# Shaping a minibinder against a Clostridium sigma factor

The starting design is a 94-residue minibinder that lays its second and third helices against a mostly helical surface of the target, a Sigma-70 family RNA polymerase sigma factor from Clostridium.

Target sequence: MDKEIYSLIKKRSEKGMELLINEYAPLIKAIVKKHLYNFPQYHEECINDVYLKIWNNITSFDKEKNILKNWIAAIAKYRAIDYKRKYLKTLEHINVKLEM

Starting design: SKREELRRALDELAERAERGEITPEEFLDRFHDAFSELRDEAEEAGGATPDEKRMMSGIEMVLVAFDEARGDTEEPPTREEVRTFVERAREVLQ

Folding the sequences together gives this model.
């Protein structure tokens, strides 16, 4: 299944994304809910962005060094944490003074 | 340029981490924030250029690869992991 999903997405076939969603939607949703639990209003947007990142960056996946599941999970975690950081900043006055 | 701004932030934060002025975890936190702010600015200015999009996508994949290599660990990042991150990010920003 993972080889078929990878091959189809690399060939720019939308069927590959359909298969990926059918196989990995529960995993992606669980990761997003775990890391972005305080902001449920952004879950759907974050999940959609995860799918877009996979579609646009499949050539960055190295099938010789990793398995597709782990790569997908890492993207989902990165996106959820990025959303969390953005919206925590707007709710709190925690500021990183990077100009110093 | 956005590329040069991020390169300067990367180098400054990397130097502070090497000197022990900030922890590896603090380095990653601050760099992620600098990148996110720069990305938001590029998008607000009427959309990122193709070069900016490629640069930002490259940095995102470096962040993803870093997290992928660590798996589900809750241990803080090591100085060696930060050095590897810095090397890969520099390649994107050159």
């Amino acid at each position: 299944m993972d080889k078929e999903i990878y091959s189809l997405i690399k060939k720019r076939s939308e069927k590959g994304m359909e298969l990926l969603i059918n196989e990995y939607a529960p995993l992606i949703k669980a990761i997003v809910k775990k890391h972005l639990y305080n902001f449920p209003q952004y879950h759907e947007e974050c999940i959609n962005d995860v799918y877009l990142k996979i579609w646009n960056n499949i050539t960055s996946f190295d099938k010789e060094k990793n398995i597709l599941k782990n790569w997908i999970a890492a993207i989902a975690k990165y996106r959820a944490i990025d959303y969390k950081r953005k919206y925590l900043k707007t709710l709190e006055h925690i500021n990183v003074k990077l100009e110093m | 340029s956005k590329r040069e701004e991020l390169r300067r932030a990367l180098d400054e934060l990397a130097e502070r981490a090497e000197r022990g002025e900030i922890t590896p975890e603090e380095f990653l936190d601050r760099f992620h924030d600098a990148f996110s702010e720069l990305r938001d600015e590029a998008e607000e200015a009427g959309g990122a250029t193709p070069d900016e999009k490629r640069m930002m996508s490259g940095i995102e994949m470096v962040l993803v690869a870093f997290d992928e290599a660590r798996g589900d660990t809750e241990e803080p990042p090591t100085r060696e992991e930060v050095r590897t991150f810095v090397e890969r990010a520099r390649e994107v920003l050159q």

On binder helix 2, D29 and D33 form salt bridges with target R85, while S36 and R39 engage target D82. On helix 3, L63 and V64 rest against target Y78, and E60 and D67 pair with target K53 and K77, respectively.

All structures and changes in binding here are computed, not measured. Mutations always refer to the binder, and each variant is compared with the parent, the best design up to that point.

## The two helices and the adjoining loop

Problem: What does S57M, in helix 3, do to the interface?

Solution: Predicted binding is stronger. Serine's hydrogen bond to target N57 gives way to methionine lying against target N57, S60 and I75, so added nonpolar contact probably helps. The binder also resettles, bringing its F35 onto target Y78 and its D29 to target K89. S57M is carried forward.

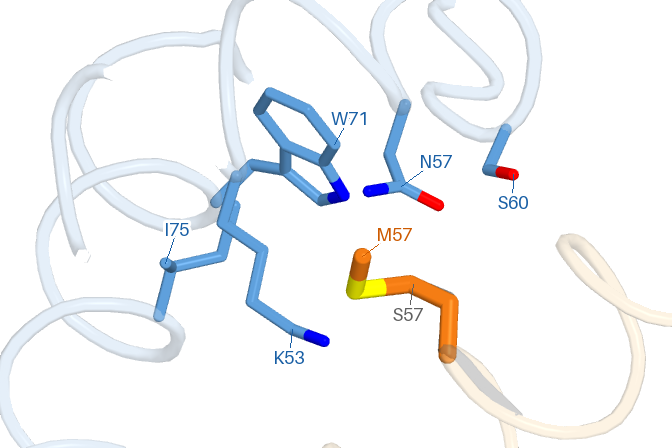
S57M near target N57, S60, W71 and I75, with the old side chain gray, the new one orange and target residues blue. Throughout, dashed lines are the polar contacts of just the one model drawn; the text follows the consensus of the predictions, so the two can differ.

Problem: How does F35W, in helix 2, fare?

Solution: It is predicted to bind far worse. Phenylalanine sits against target Y78, whereas tryptophan only grazes target D82. The binder moves, losing links to target D82, R85 and K89, which suggests that the larger ring does not fit.

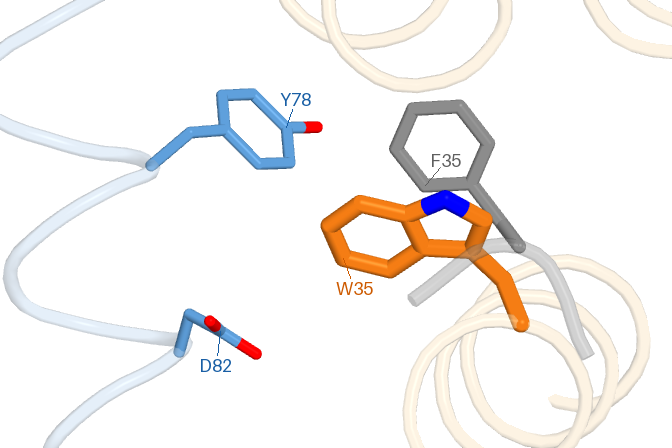
F35W beside target Y78 and D82.

Problem: What follows from E43Q, further along helix 2?

Solution: The modelled interaction gets much weaker. Glutamate only brushes target K53, and glutamine makes no lasting contact. Lost attraction to a basic surface may contribute, but so faint a contact does not explain so large an effect.

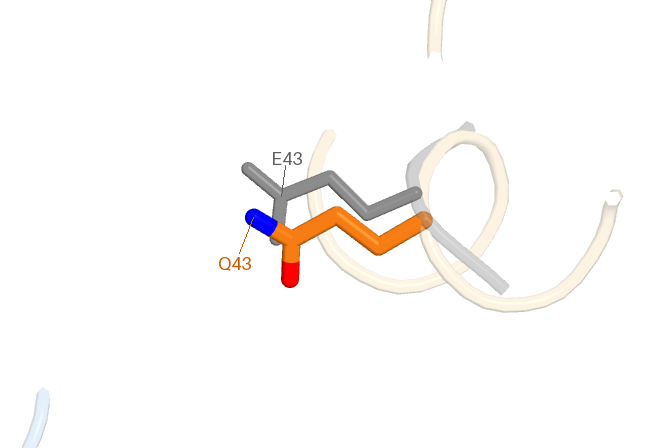
E43Q, with no target residue close enough to be drawn.

Problem: Does D72G, in the loop after helix 3, matter?

Solution: It underperforms in silico. Neither residue stays in touch with the target, although binder M61 loses contact with target W71. Any effect is presumably indirect, perhaps through a looser loop.

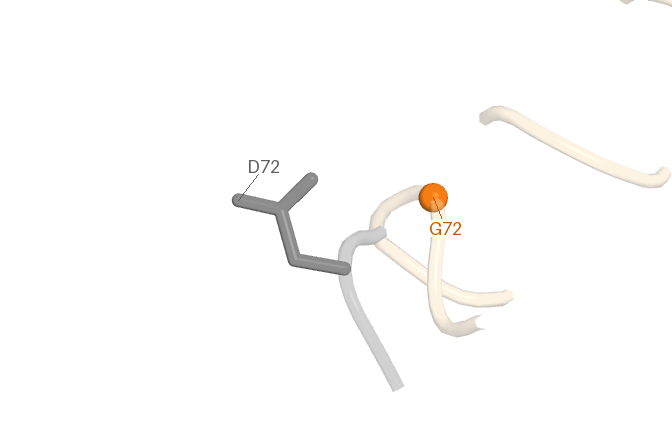
D72G, with no target residue within drawing range.

Problem: What happens with E60K+M61R in helix 3?

Solution: The pair is strongly disfavored by the calculation, which cannot place the binder reliably. In the parent, E60 pairs with target K53 and leans on target Y78, while M61 covers target W71 and A74. Positive charges plausibly suit neither setting, but their effects cannot be separated.

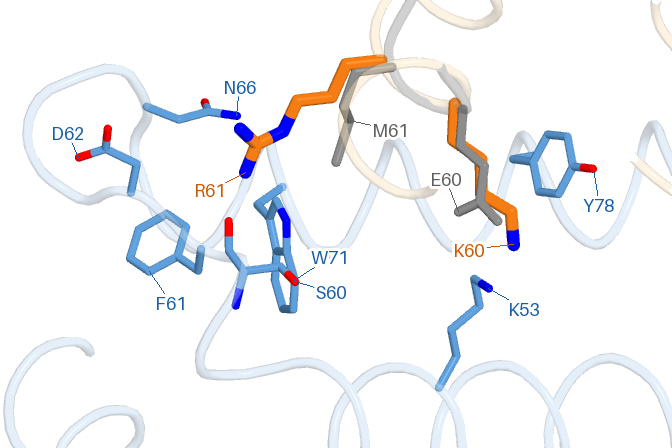
E60K+M61R laid onto the parent's pose, near target K53, W71 and Y78.

## Around the target's K53, Y78 and R79

Problem: How does R39N+R54Y, one mutation on each helix, compare?

Solution: It outperforms the parent in silico. Binder R39 bonds to target Y78 and D82 but sits close to the similarly charged target R79; asparagine touches this area only lightly. Binder position 54 meets target S60 with either side chain, and binder E43 gains a salt bridge to target K53. Relief of repulsion may help, though neither mutation can be credited alone. Both join the parent.

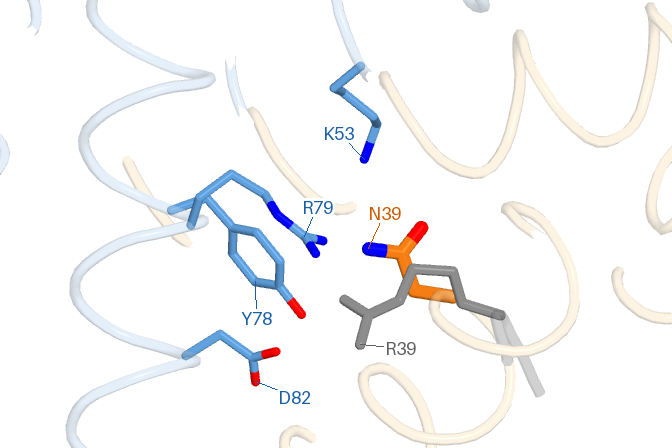
R39N among target K53, Y78, R79 and D82.

Problem: What is the effect of D29F+M57L?

Solution: Predicted binding is far weaker, and the placement becomes uncertain. Phenylalanine cannot reproduce binder D29's salt bridges to target R85 and K89. Branched leucine may also fit poorly where binder M57 reaches target N57, S60, W71 and I75. Either mutation could be responsible.

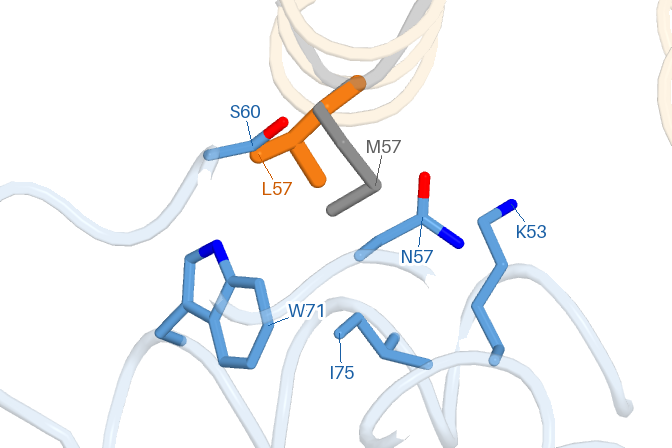
M57L laid onto the parent's pose, near target N57, S60, W71 and I75.

Problem: What about N39Y+E91R, in helices 2 and 4?

Solution: This variant underperforms badly in silico, with no trustworthy binding arrangement. Tyrosine may crowd the space where asparagine skims target K53, Y78 and R79. Binder E91 has no persistent target contact, but arginine there makes the binder more positive, so the cause stays open.

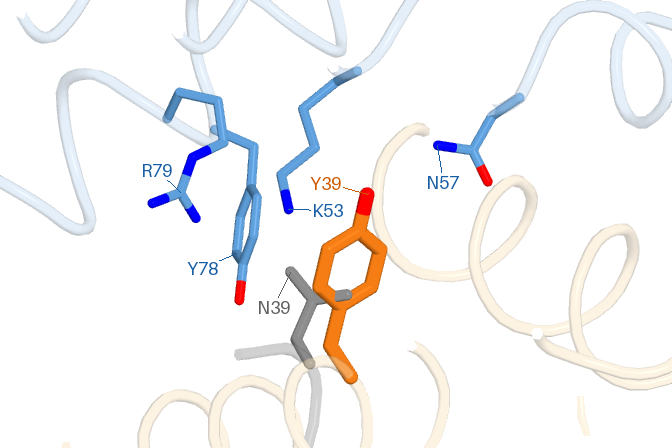
N39Y near target K53, Y78 and R79.

## Helix 3 and the target's basic side chains

Problem: What does E60G do in the middle of helix 3?

Solution: The calculation strongly disfavors it. The salt bridge to target K53 disappears, and contact with target Y78 dwindles to almost nothing. Glycine probably leaves a gap and may also destabilize the helix.

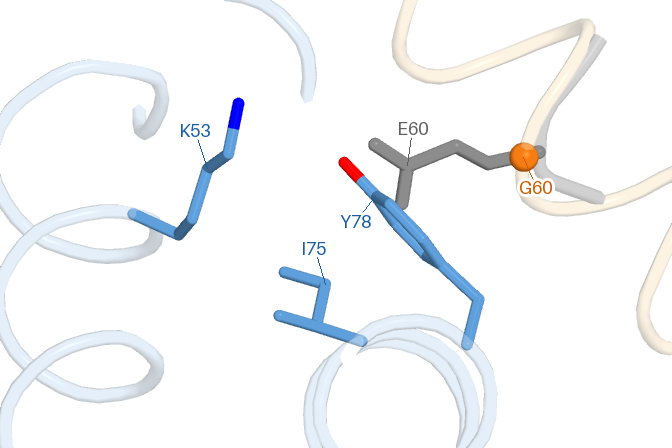
E60G near target K53, I75 and Y78.

Problem: How does D67V, later in that helix, fare?

Solution: Predicted binding is much weaker. Valine touches target K77 and Y78 but cannot keep aspartate's salt bridge to K77. The binder repositions, parting its D29 from target K89 and its F35 from target Y78. The new contact apparently does not make up for these losses.

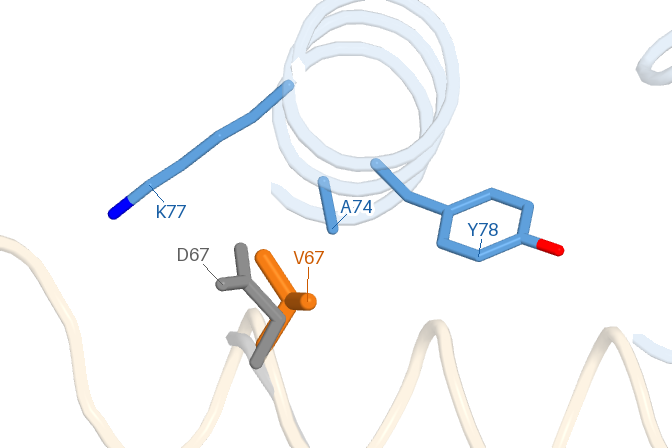
D67V beside target A74, K77 and Y78.

Problem: What comes of K53D, early in binder helix 3?

Solution: It is predicted to bind far worse, and no dependable pose emerges. The binder's lysine donates a hydrogen bond to the backbone of target N56. Aspartate is shorter and cannot act as that donor, a likely reason for the loss.

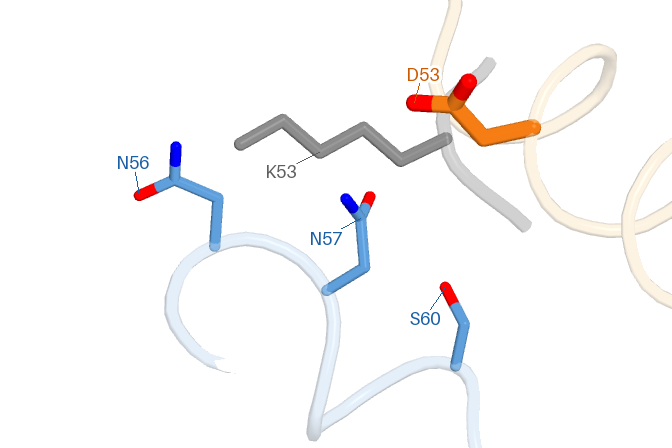
K53D near target N56, N57 and S60.

## The edges of the interface

Problem: D29E keeps the charge and adds one carbon in helix 2. What results?

Solution: The modelled interaction gets weaker. Binder D29 forms salt bridges with target R85 and K89, plus a backbone hydrogen bond with R85, whereas glutamate scarcely meets R85. Geometry seems to matter as well as charge.

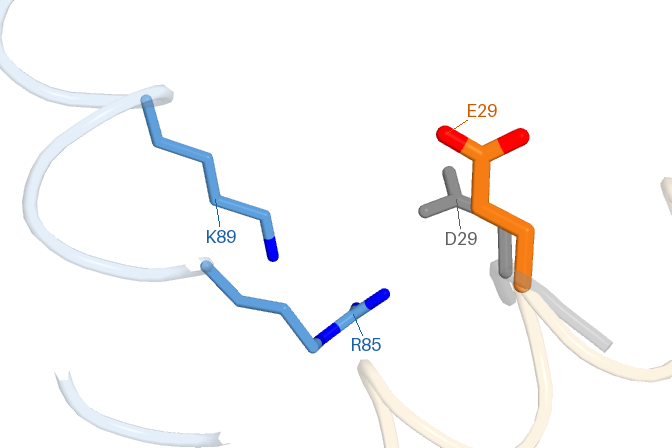
D29E beside target R85 and K89.

Problem: What does K53Y do in binder helix 3?

Solution: It is heavily disfavored by the calculation. The hydrogen bond to the backbone of target N56 is lost, and tyrosine only skims target N57 and S60. Together with the aspartate variant, this suggests a need for lysine's long, flexible, positively charged donor.

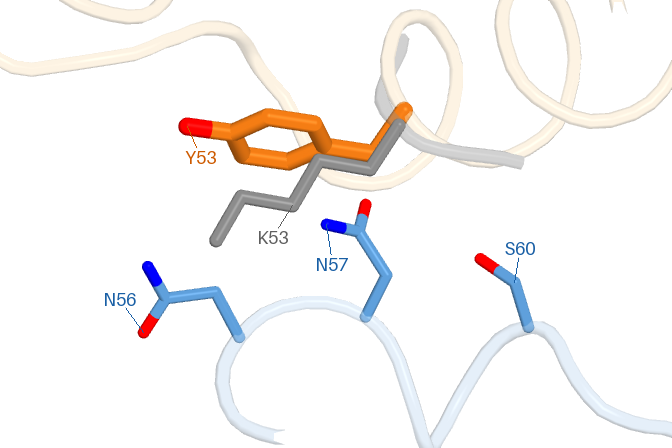
K53Y near target N56, N57 and S60.

Problem: How does helix 2 respond to D33P?

Solution: Predicted binding is far weaker, with the binder's position left in doubt. Proline removes the salt bridges to target R85 and K89 and lacks the backbone hydrogen a helix needs. Both lost charge and distortion could contribute.

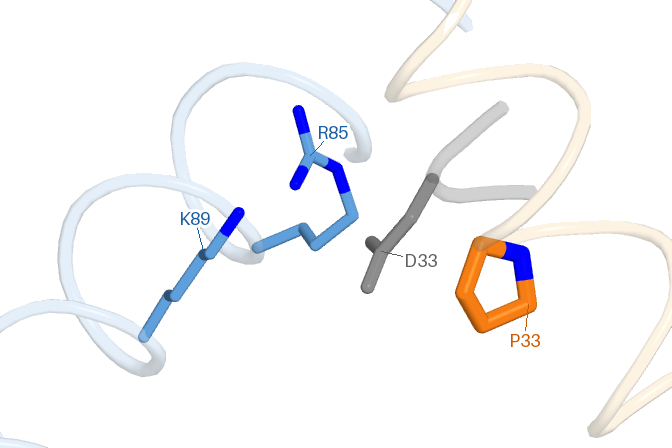
D33P near target R85 and K89.

## The aromatic center and its charged rim

Problem: What is the effect of E60I in helix 3?

Solution: The variant is predicted to bind better. Isoleucine gives up the salt bridge to target K53 but stays against target Y78. Binder H32 gains contacts with target Y78 and D82, and binder D40 pairs with target R79. Set beside glycine, this suggests that bulk against the ring matters more than charge. E60I is kept.

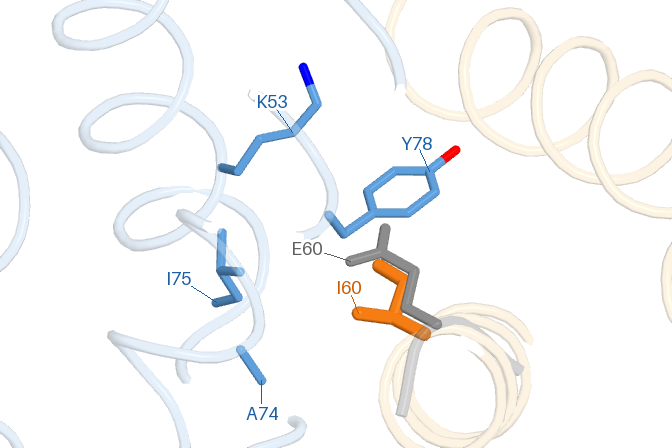
E60I among target K53, A74, I75 and Y78.

Problem: How does D40E+E68L, spanning both helices, compare?

Solution: The modelled interaction gets much weaker. At binder position 40, glutamate keeps the salt bridge to target K86 but loses the one to target R79. Leucine at 68 forfeits the pairing with target K77, and binder Y54 loses a hydrogen bond to target K65. These losses probably matter, though neither mutation is tested alone.

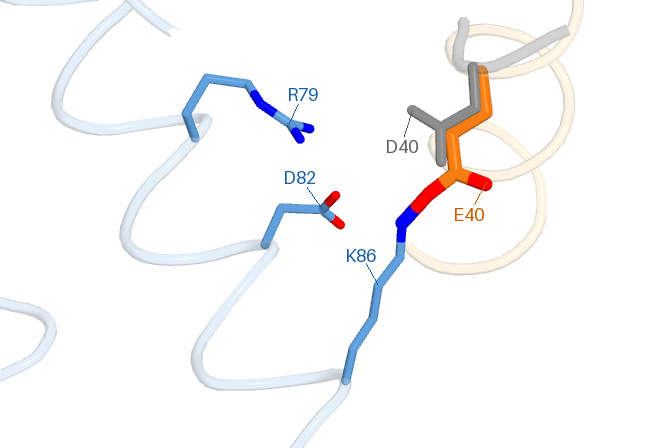
D40E near target R79, D82 and K86.

## The resulting complex

The best design overall carries R39N+R54Y+S57M+E60I. It is predicted to bind far better than the starting design, with a confidently modelled interface.

Final design: SKREELRRALDELAERAERGEITPEEFLDRFHDAFSELNDEAEEAGGATPDEKYMMMGIIMVLVAFDEARGDTEEPPTREEVRTFVERAREVLQ

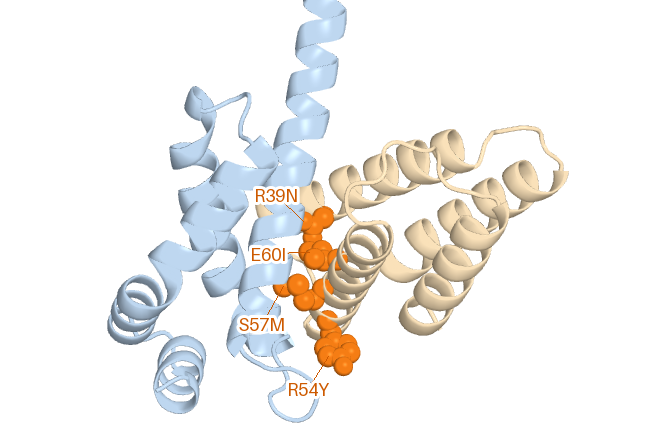
The whole final complex, with the target pale blue, the binder pale orange and side chains that differ from the start as orange spheres.

## What this target wants

The predictions favor a nonpolar center. Binder F35, I60, L63 and V64 gather around target Y78, while binder M57 and M61 cover the patch formed by target W71, A74 and I75.

Around that center, they favor well-placed acids: binder D29 and D33 for target R85 and K89, D40 for target R79 and K86, E43 for target K53, and D67 and E68 for target K77. They also favor lysine at binder position 53, reaching the backbone of target N56, and binder N39 with Y54, supported only as a pair.

The calculations argue against enlarging binder F35, lengthening D29, neutralizing E43 or D67, replacing the binder's K53 with an acid or a ring, and placing proline at 33 or glycine at 60 or 72. Adding positive charge against this basic surface also looks unfavorable, though that evidence comes only from combined mutations.